Redesigning a minibinder against an archaeal PIN domain

A lone tyrosine stood out in the binding site of the target, a PIN domain-containing protein from Archaea. It shared that surface with patches of leucine and isoleucine, several basic side chains and a cluster of aspartates.

Target sequence: MFLIDTNIFLEIMLQQEKKEKCKRFLRENIGKLKISDFSLHSIGVILFKLGKLDYFGKFIEDILPNIDLLALDIDLYKNLPKIVEEMNLDFDDSYHYLLAKSNKLKIVTMDSDFEKIKDVEIIFL

The starting minibinder, 88 residues long: NLNLTDEEADEALGFTPYDPVDPKEMGALLIKVAAVLRAEEEAGVEPDEEVEFEDDDEEAREIRRKFRGLSRYDRKIIMKMGDRAAAQ

A model of the two together, with the target as the first chain:
Amino acid sequence: MFLIDTNIFLEIMLQQEKKEKCKRFLRENIGKLKISDFSLHSIGVILFKLGKLDYFGKFIEDILPNIDLLALDIDLYKNLPKIVEEMNLDFDDSYHYLLAKSNKLKIVTMDSDFEKIKDVEIIFL
Amino acid sequence: NLNLTDEEADEALGFTPYDPVDPKEMGALLIKVAAVLRAEEEAGVEPDEEVEFEDDDEEAREIRRKFRGLSRYDRKIIMKMGDRAAAQ
């Protein structure tokens, strides 16, 4: 089961260099994919600012029926300050780390900032 | 386990946008946006701070206006996308 980082979806939708590698990973793992609530929101904001809000509409129609939307359990939010301090991650990366850890997910990303994480499996694309 | 063809999987995952962007045009835009945001970072401008840079062309002014107030997370994503596009 995989938590897919924001940059993976944007790489595909904005047709950037690693589009095909990202698409292949998602295709091979249909039924095992998760997205965080904050990643979904960030995709919307970024596409809006790039003048591509119609891409967000298609993303919602096509992807969300095949991917689970996750939010951090409210009871776990109190753990974020300690994780930020201990992991030396920014707040948003700490959120995704804790979301993945608490749901026993692997993180799929292009962001090397996740290299320091040792107790959650990270798949770099 | 779903036994989809590559085409069926692409449809199910939204890989075929209605009006697909030209990759080179999008890459150029991402590079320009990243440059605008990095100039603000180097000048010590806060993400929600309104600022004018003396040599902005019209596109840079529009980018600065549109992208003001982005979260730190979203700025990081866009700037890294611009860095990757510049390396192509």

All structures and binding outcomes described here were computed, and none was measured. Each candidate was built from the working design, the best one up to that point, and compared with it. Residues belong to the binder unless marked as the target's.

1. Against the starting design, F67L with D74T was predicted to make a much poorer binder. In helix 4, Phe67 had rested on target Lys49 and Leu50, whereas leucine reached only the lysine. In helix 5, threonine kept Asp74's contact with target Ile46 but lost its hydrogen bond to target Ser42. Either loss could have mattered, and neither replacement was kept.

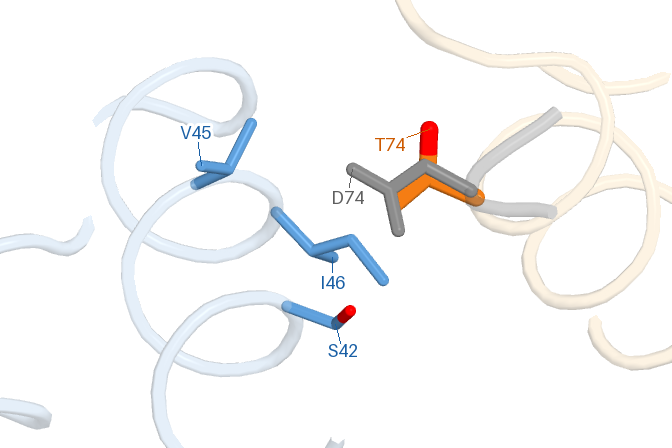
D74T beside target Ser42, Val45 and Ile46, with the old side chain gray, the new one orange and target residues blue. In every panel, a dashed line is a polar contact in that particular model; the discussion ignores those that don't recur across predictions.

2. The computed outcome of F15Y with D19I was no real change in binding. In helix 2, tyrosine gave up Phe15's packing against target Ile12, Lys23 and Leu26. Ile19 traded a backbone hydrogen bond with target Tyr55 for others with target Met13 and Gln15, and added nonpolar contact. Gains may have offset losses as the binder shifted, and the starting design stayed.

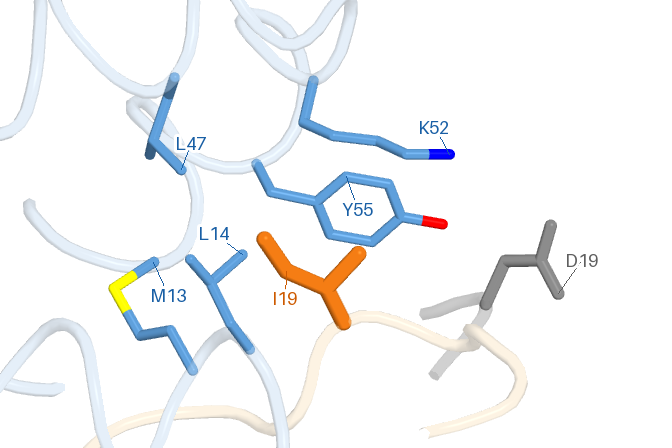
D19I near target Met13, Lys52 and Tyr55, with the old binder laid onto the new pose.

3. What P23S with M81S produced in the model was weaker binding. Ser23 still met target Gln15, as proline had. Met81, however, had reached from helix 5 to target Leu10 and Leu14, and the short, polar serine found no lasting partner. Uncovering those leucines was a plausible cost, and the pair was dropped.

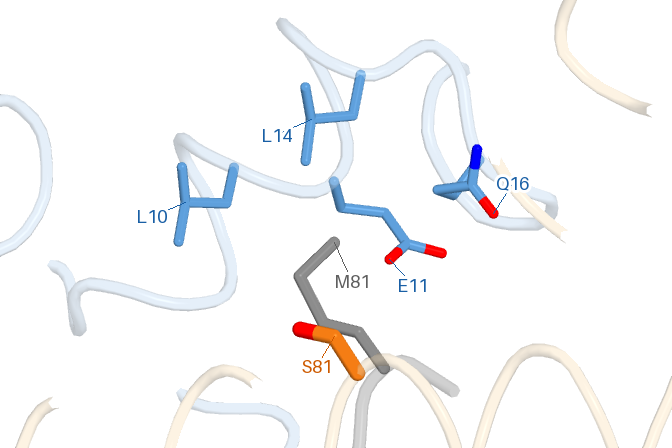
M81S with target Leu10, Glu11, Leu14 and Gln16.

4. A12V with L29F amounted to a neutral change in predicted binding. Val12 in helix 1 preserved a backbone hydrogen bond to target Asn66 and added packing there, while Phe29 in helix 3 lay against target Leu50, as leucine had. The extra bulk seemed tolerated but unrewarded, and was not carried forward.

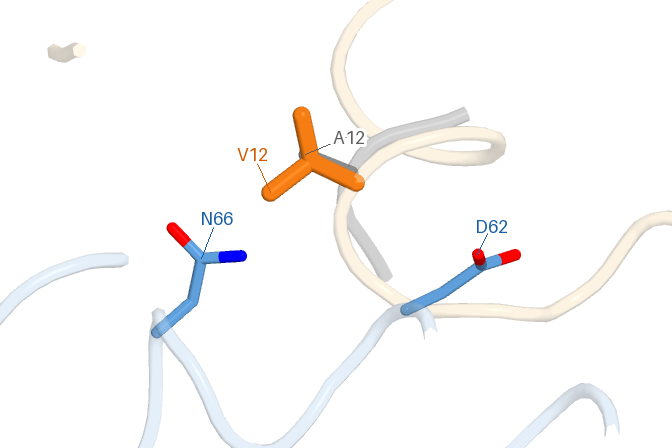
A12V beside target Asp62 and Asn66.

5. Against the working design, K66R with Y73H was predicted to give a better binder. Arg66 kept lysine's backbone hydrogen bond to target Lys49 and added a side-chain bond to that residue's backbone. Tyr73 had bonded to target Asp5 and Thr6; histidine bonded to target Asp90 instead and stayed against target Asp92. Either new hydrogen bond might have helped, and both replacements entered the working design.

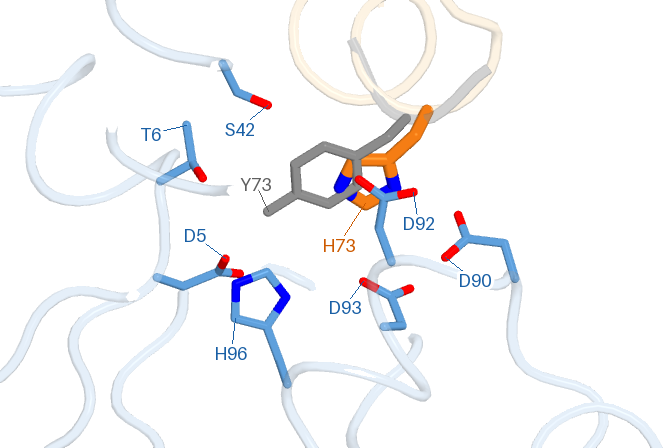
Y73H among target Asp5, Thr6, Ser42, Asp90 and Asp92.

6. The outcome of T16N with P17V was essentially unchanged binding in the model. Asparagine lost Thr16's hydrogen bond to target Lys58, while valine settled against that lysine, which Pro17 had only grazed. One helix 2 contact may have substituted for the other, and the working design stood.

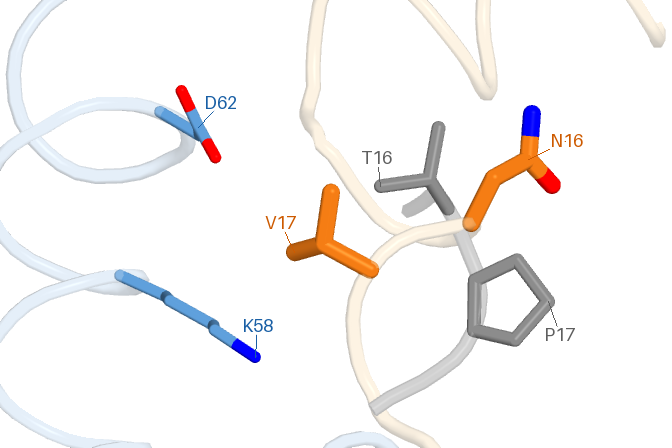
P17V and T16N near target Lys58 and Asp62.

7. What T16E with M26Y produced was weaker predicted binding. Glu16 lost threonine's hydrogen bond to target Lys58. In helix 3, Tyr26 retained methionine's contacts with target Leu14 and Lys52 and added a hydrogen bond to target Tyr55, but Phe15, Tyr18 and Val21 each lost a contact. The rigid ring may have unsettled that stretch, and the pair was discarded.

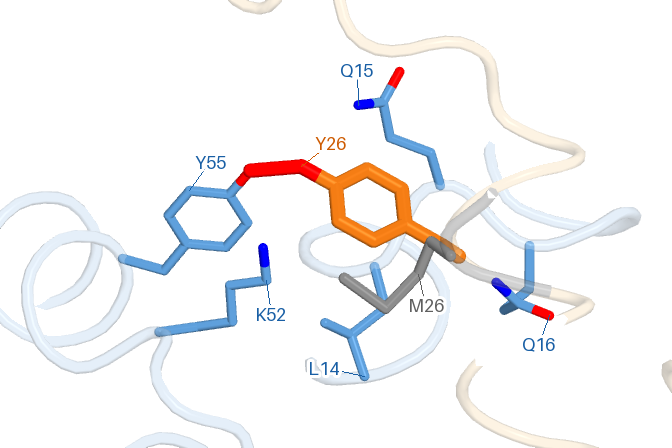
M26Y among target Leu14, Gln15, Lys52 and Tyr55.

8. P17A with G27K counted as an upgrade to computed binding. Ala17 sat against target Lys58 more fully than proline had, while Lys27, like glycine before it, only brushed target Gln16. Nearby, Tyr18 gained contact with target Gln15 and a hydrogen bond to the backbone of target Tyr55. Valine had also reached the lysine without benefit, so a reseating of helix 2 seemed a likelier explanation than that contact alone. Both replacements joined the working design, their separate shares unknown.

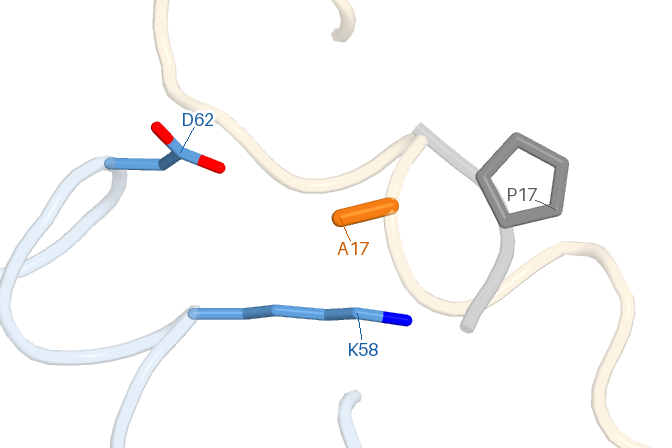
P17A beside target Lys58 and Asp62.

9. Compared with the new working design, M26E with F67Y was predicted to leave a poorer binder. Glu26 formed a salt bridge with target Lys52 but abandoned target Leu14. Tyr67 bonded to the backbone of target Lys49 but left target Leu50. Both exchanged leucine packing for a polar interaction, apparently a poor trade, and neither was retained.

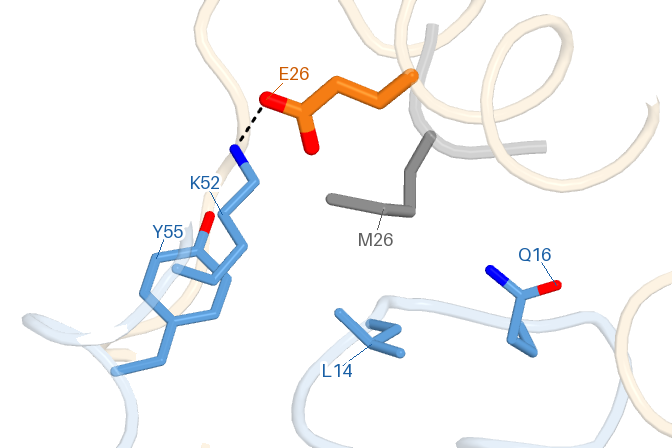
M26E with target Leu14, Gln16, Lys52 and Tyr55.

10. The modelled outcome of M26L with M81V was a loss of binding. Leu26 held on to target Leu14 but exchanged target Lys52 for target Gln15. Val81 touched target Gln16 in place of target Leu10 and Leu14. Nonpolar character alone seemed insufficient, perhaps because branched side chains lack methionine's flexible reach. Both methionines stayed.

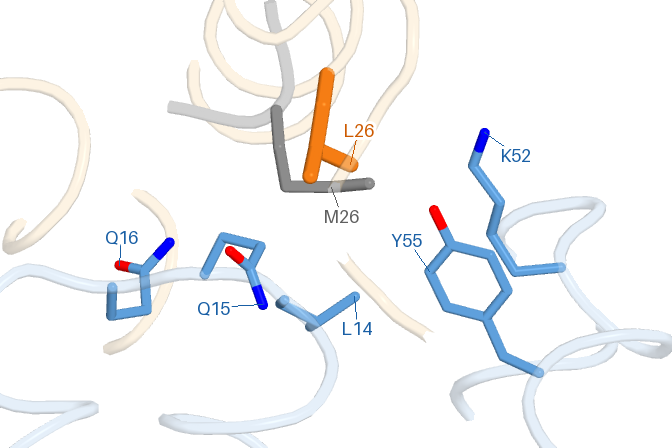
M26L near target Leu14, Gln15 and Lys52.

11. What K80M with R84Q produced was far weaker predicted binding. Lys80 in helix 5 had formed salt bridges with target Asp111 and Asp113; methionine offered only packing, against target Asn7 and Asp111. Gln84 scarcely reached target Met110, where arginine had rested. Removing two positive charges beside an acidic patch probably explained the drop, and the candidate was set aside.

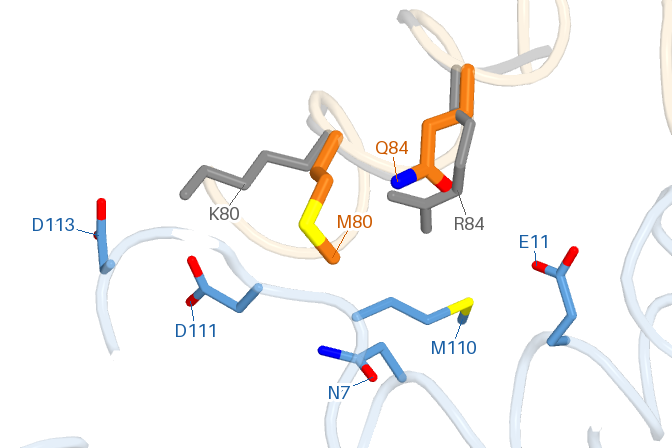
K80M and R84Q with target Asn7, Met110, Asp111 and Asp113.

12. F15S with L30T was a downgrade to modelled binding. Phe15 had nestled among target Ile12, Lys23, Leu26 and Ile63, whereas serine merely skimmed the lysine. Thr30 bonded to target Gln16 but lost Leu30's contacts with target Leu14 and Leu50. The smaller, polar side chains likely left nonpolar surface uncovered, and were not adopted.

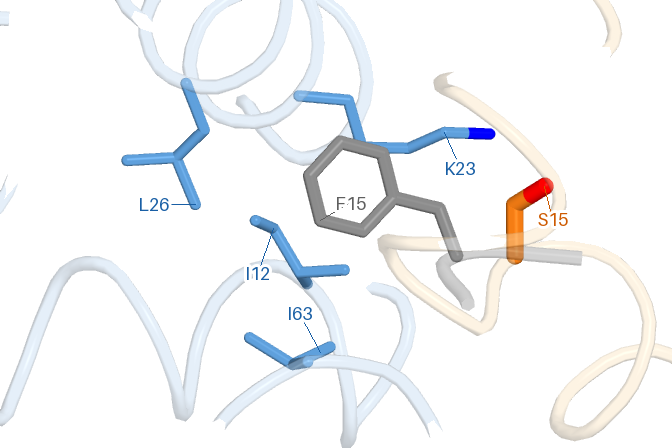
F15S among target Ile12, Lys23, Leu26 and Ile63.

13. Against the working design, K27S with M81R was predicted to yield a much poorer binder. Ser27 lost only a glancing touch on target Gln16. Arg81 kept methionine's contacts with target Leu10 and Leu14, adding hydrogen bonds and a salt bridge to target Glu11, while His73 and Lys76 lost some contacts. These changes did not readily explain so large a fall, though burying a charge against leucines may have been costly. The pair was rejected.

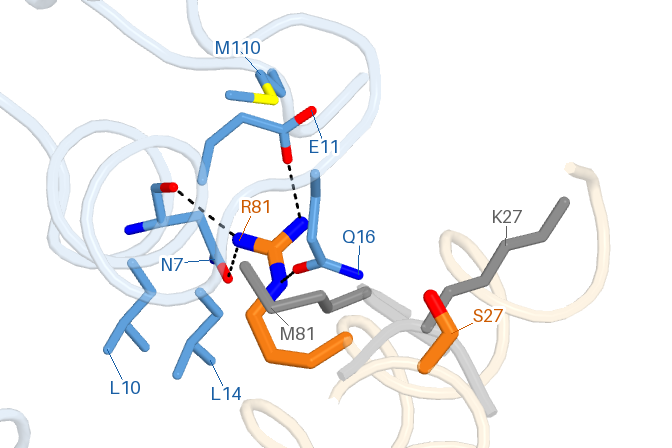
M81R and K27S with target Asn7, Leu10, Glu11, Leu14 and Gln16.

14. The outcome of D6A with K76N was no appreciable change in computed binding. Ala6 lost aspartate's salt bridge to target Arg27, and Asn76 lost lysine's bridges to target Asp90, Asp93, Asp111 and Asp113. The contacts did not explain this tolerance, although charge pairs can contribute little when water solvates the separated partners well. The working design remained as it was.

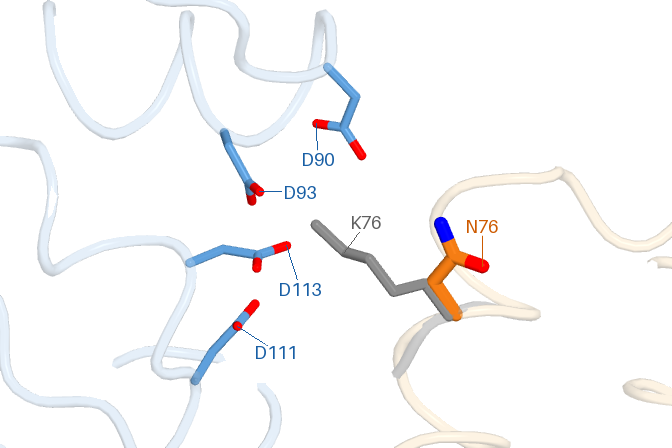
K76N near target Asp90, Asp93, Asp111 and Asp113.

15. What K27M with D74K produced in the model was much weaker binding. Met27 stayed at the fringe of target Gln16, like lysine. Lys74 lay along target Ser42, Val45 and Ile46 but lacked aspartate's hydrogen bond to the serine. That bond had also vanished with threonine, suggesting that it mattered. Neither replacement went forward.

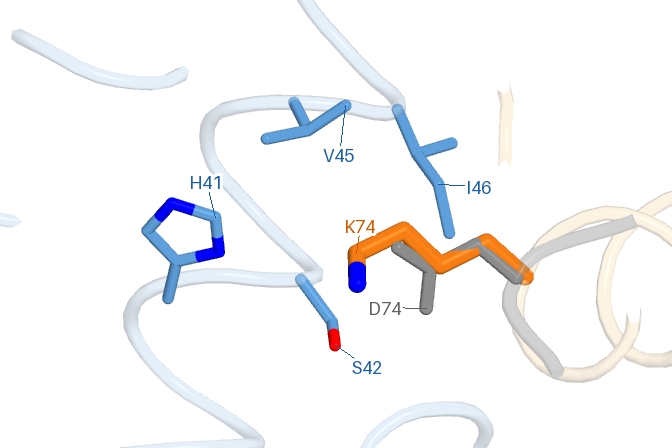
D74K beside target His41, Ser42, Val45 and Ile46.

16. A9I with V33L came out neutral for predicted binding. Ile9 leaned on target Arg27 just as alanine had, and Leu33 was, like valine, only marginally in touch with target Leu50. The larger side chains found no new partners, which may be why they brought no benefit, and they were left out.

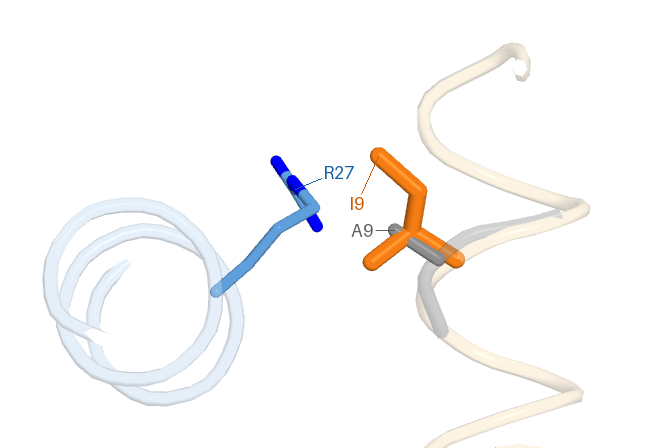
A9I beside target Arg27.

17. Relative to the working design, D74K with K76I was predicted to make a poorer binder. Lys74 again lost the hydrogen bond to target Ser42, and Ile76 gave up lysine's salt bridges to the target's aspartates. Since losing those bridges had been tolerated in candidate 14, suspicion fell on position 74. The contacts did not show why this fall was milder than in candidate 15. Both replacements were dropped.

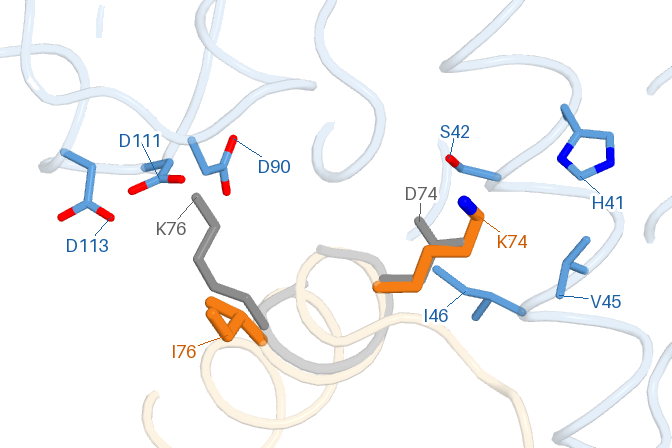
D74K and K76I with target Ser42, Ile46, Asp90, Asp111 and Asp113.

18. The computed outcome of L13F with D19Q was a loss of binding. In helix 1, Phe13 kept leucine's contacts with target Arg27, Ile30 and Asn66 and added target Leu26, but Ala9 came away from the arginine. Gln19 lost the salt bridge that Asp19 by then made with target Lys23. Either crowding or the missing charge could have been responsible, and the working design held.

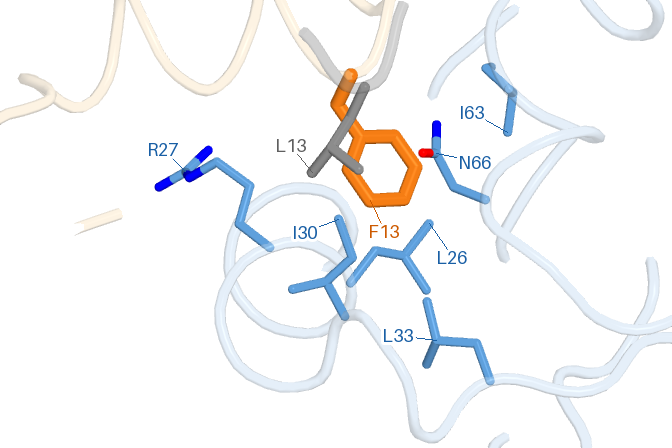
L13F among target Leu26, Arg27, Ile30 and Asn66.

19. What L13R with A17E produced was weaker modelled binding. Arg13 kept none of leucine's packing, Glu17 hardly met target Lys58, where alanine had sat, and Asp6 and Ala9 both parted from target Arg27. A positive charge near that arginine may have pushed helix 1 away. The pair was not kept.

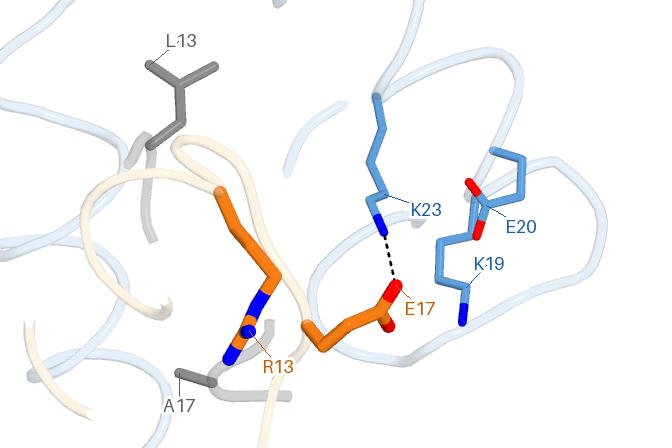
L13R and A17E near target Lys19, Glu20 and Lys23, with the old binder laid onto the new pose.

The best design overall was candidate 8, carrying P17A, G27K, K66R and Y73H. It was predicted to bind far better than the starting design, and its interface was modelled with confidence.

Final sequence: NLNLTDEEADEALGFTAYDPVDPKEMKALLIKVAAVLRAEEEAGVEPDEEVEFEDDDEEAREIRRRFRGLSRHDRKIIMKMGDRAAAQ

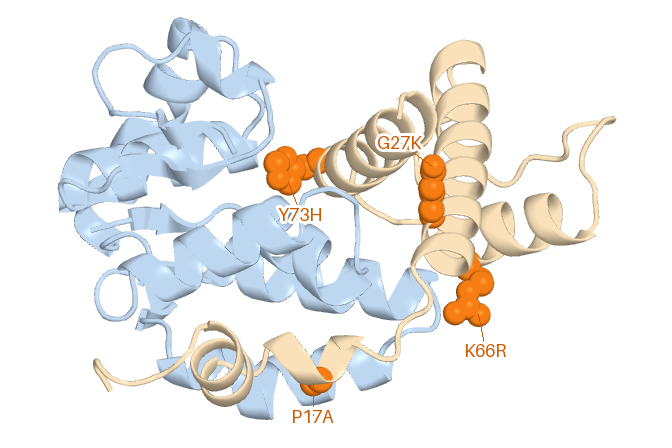
The whole final complex, with the target pale blue, the binder pale orange and side chains that differ from the start as orange spheres.

The predictions favored nonpolar side chains of the appropriate reach over the target's nonpolar patches: Met26 and Met81 around target Leu14, Leu30 and Phe67 on target Leu50, and Leu13 by target Ile30. Position 15 appeared to suit an aromatic ring. Among polar contacts, they favored Asp74 bonded to target Ser42 and positive charge at positions 80 and 84, near target Asp111 and Met110. Arg66 with His73, and Ala17 with Lys27, improved predicted binding as pairs; because every candidate changed two residues, each single-position preference remained an inference.

Positions 6, 9, 12, 29, 33 and 76 tolerated a change without predicted gain. The changes to avoid, by these predictions, were replacing either methionine or Asp74, neutralizing Lys80 and Arg84 together, and putting small polar or charged side chains on the nonpolar patches, even when they offered a new hydrogen bond or salt bridge.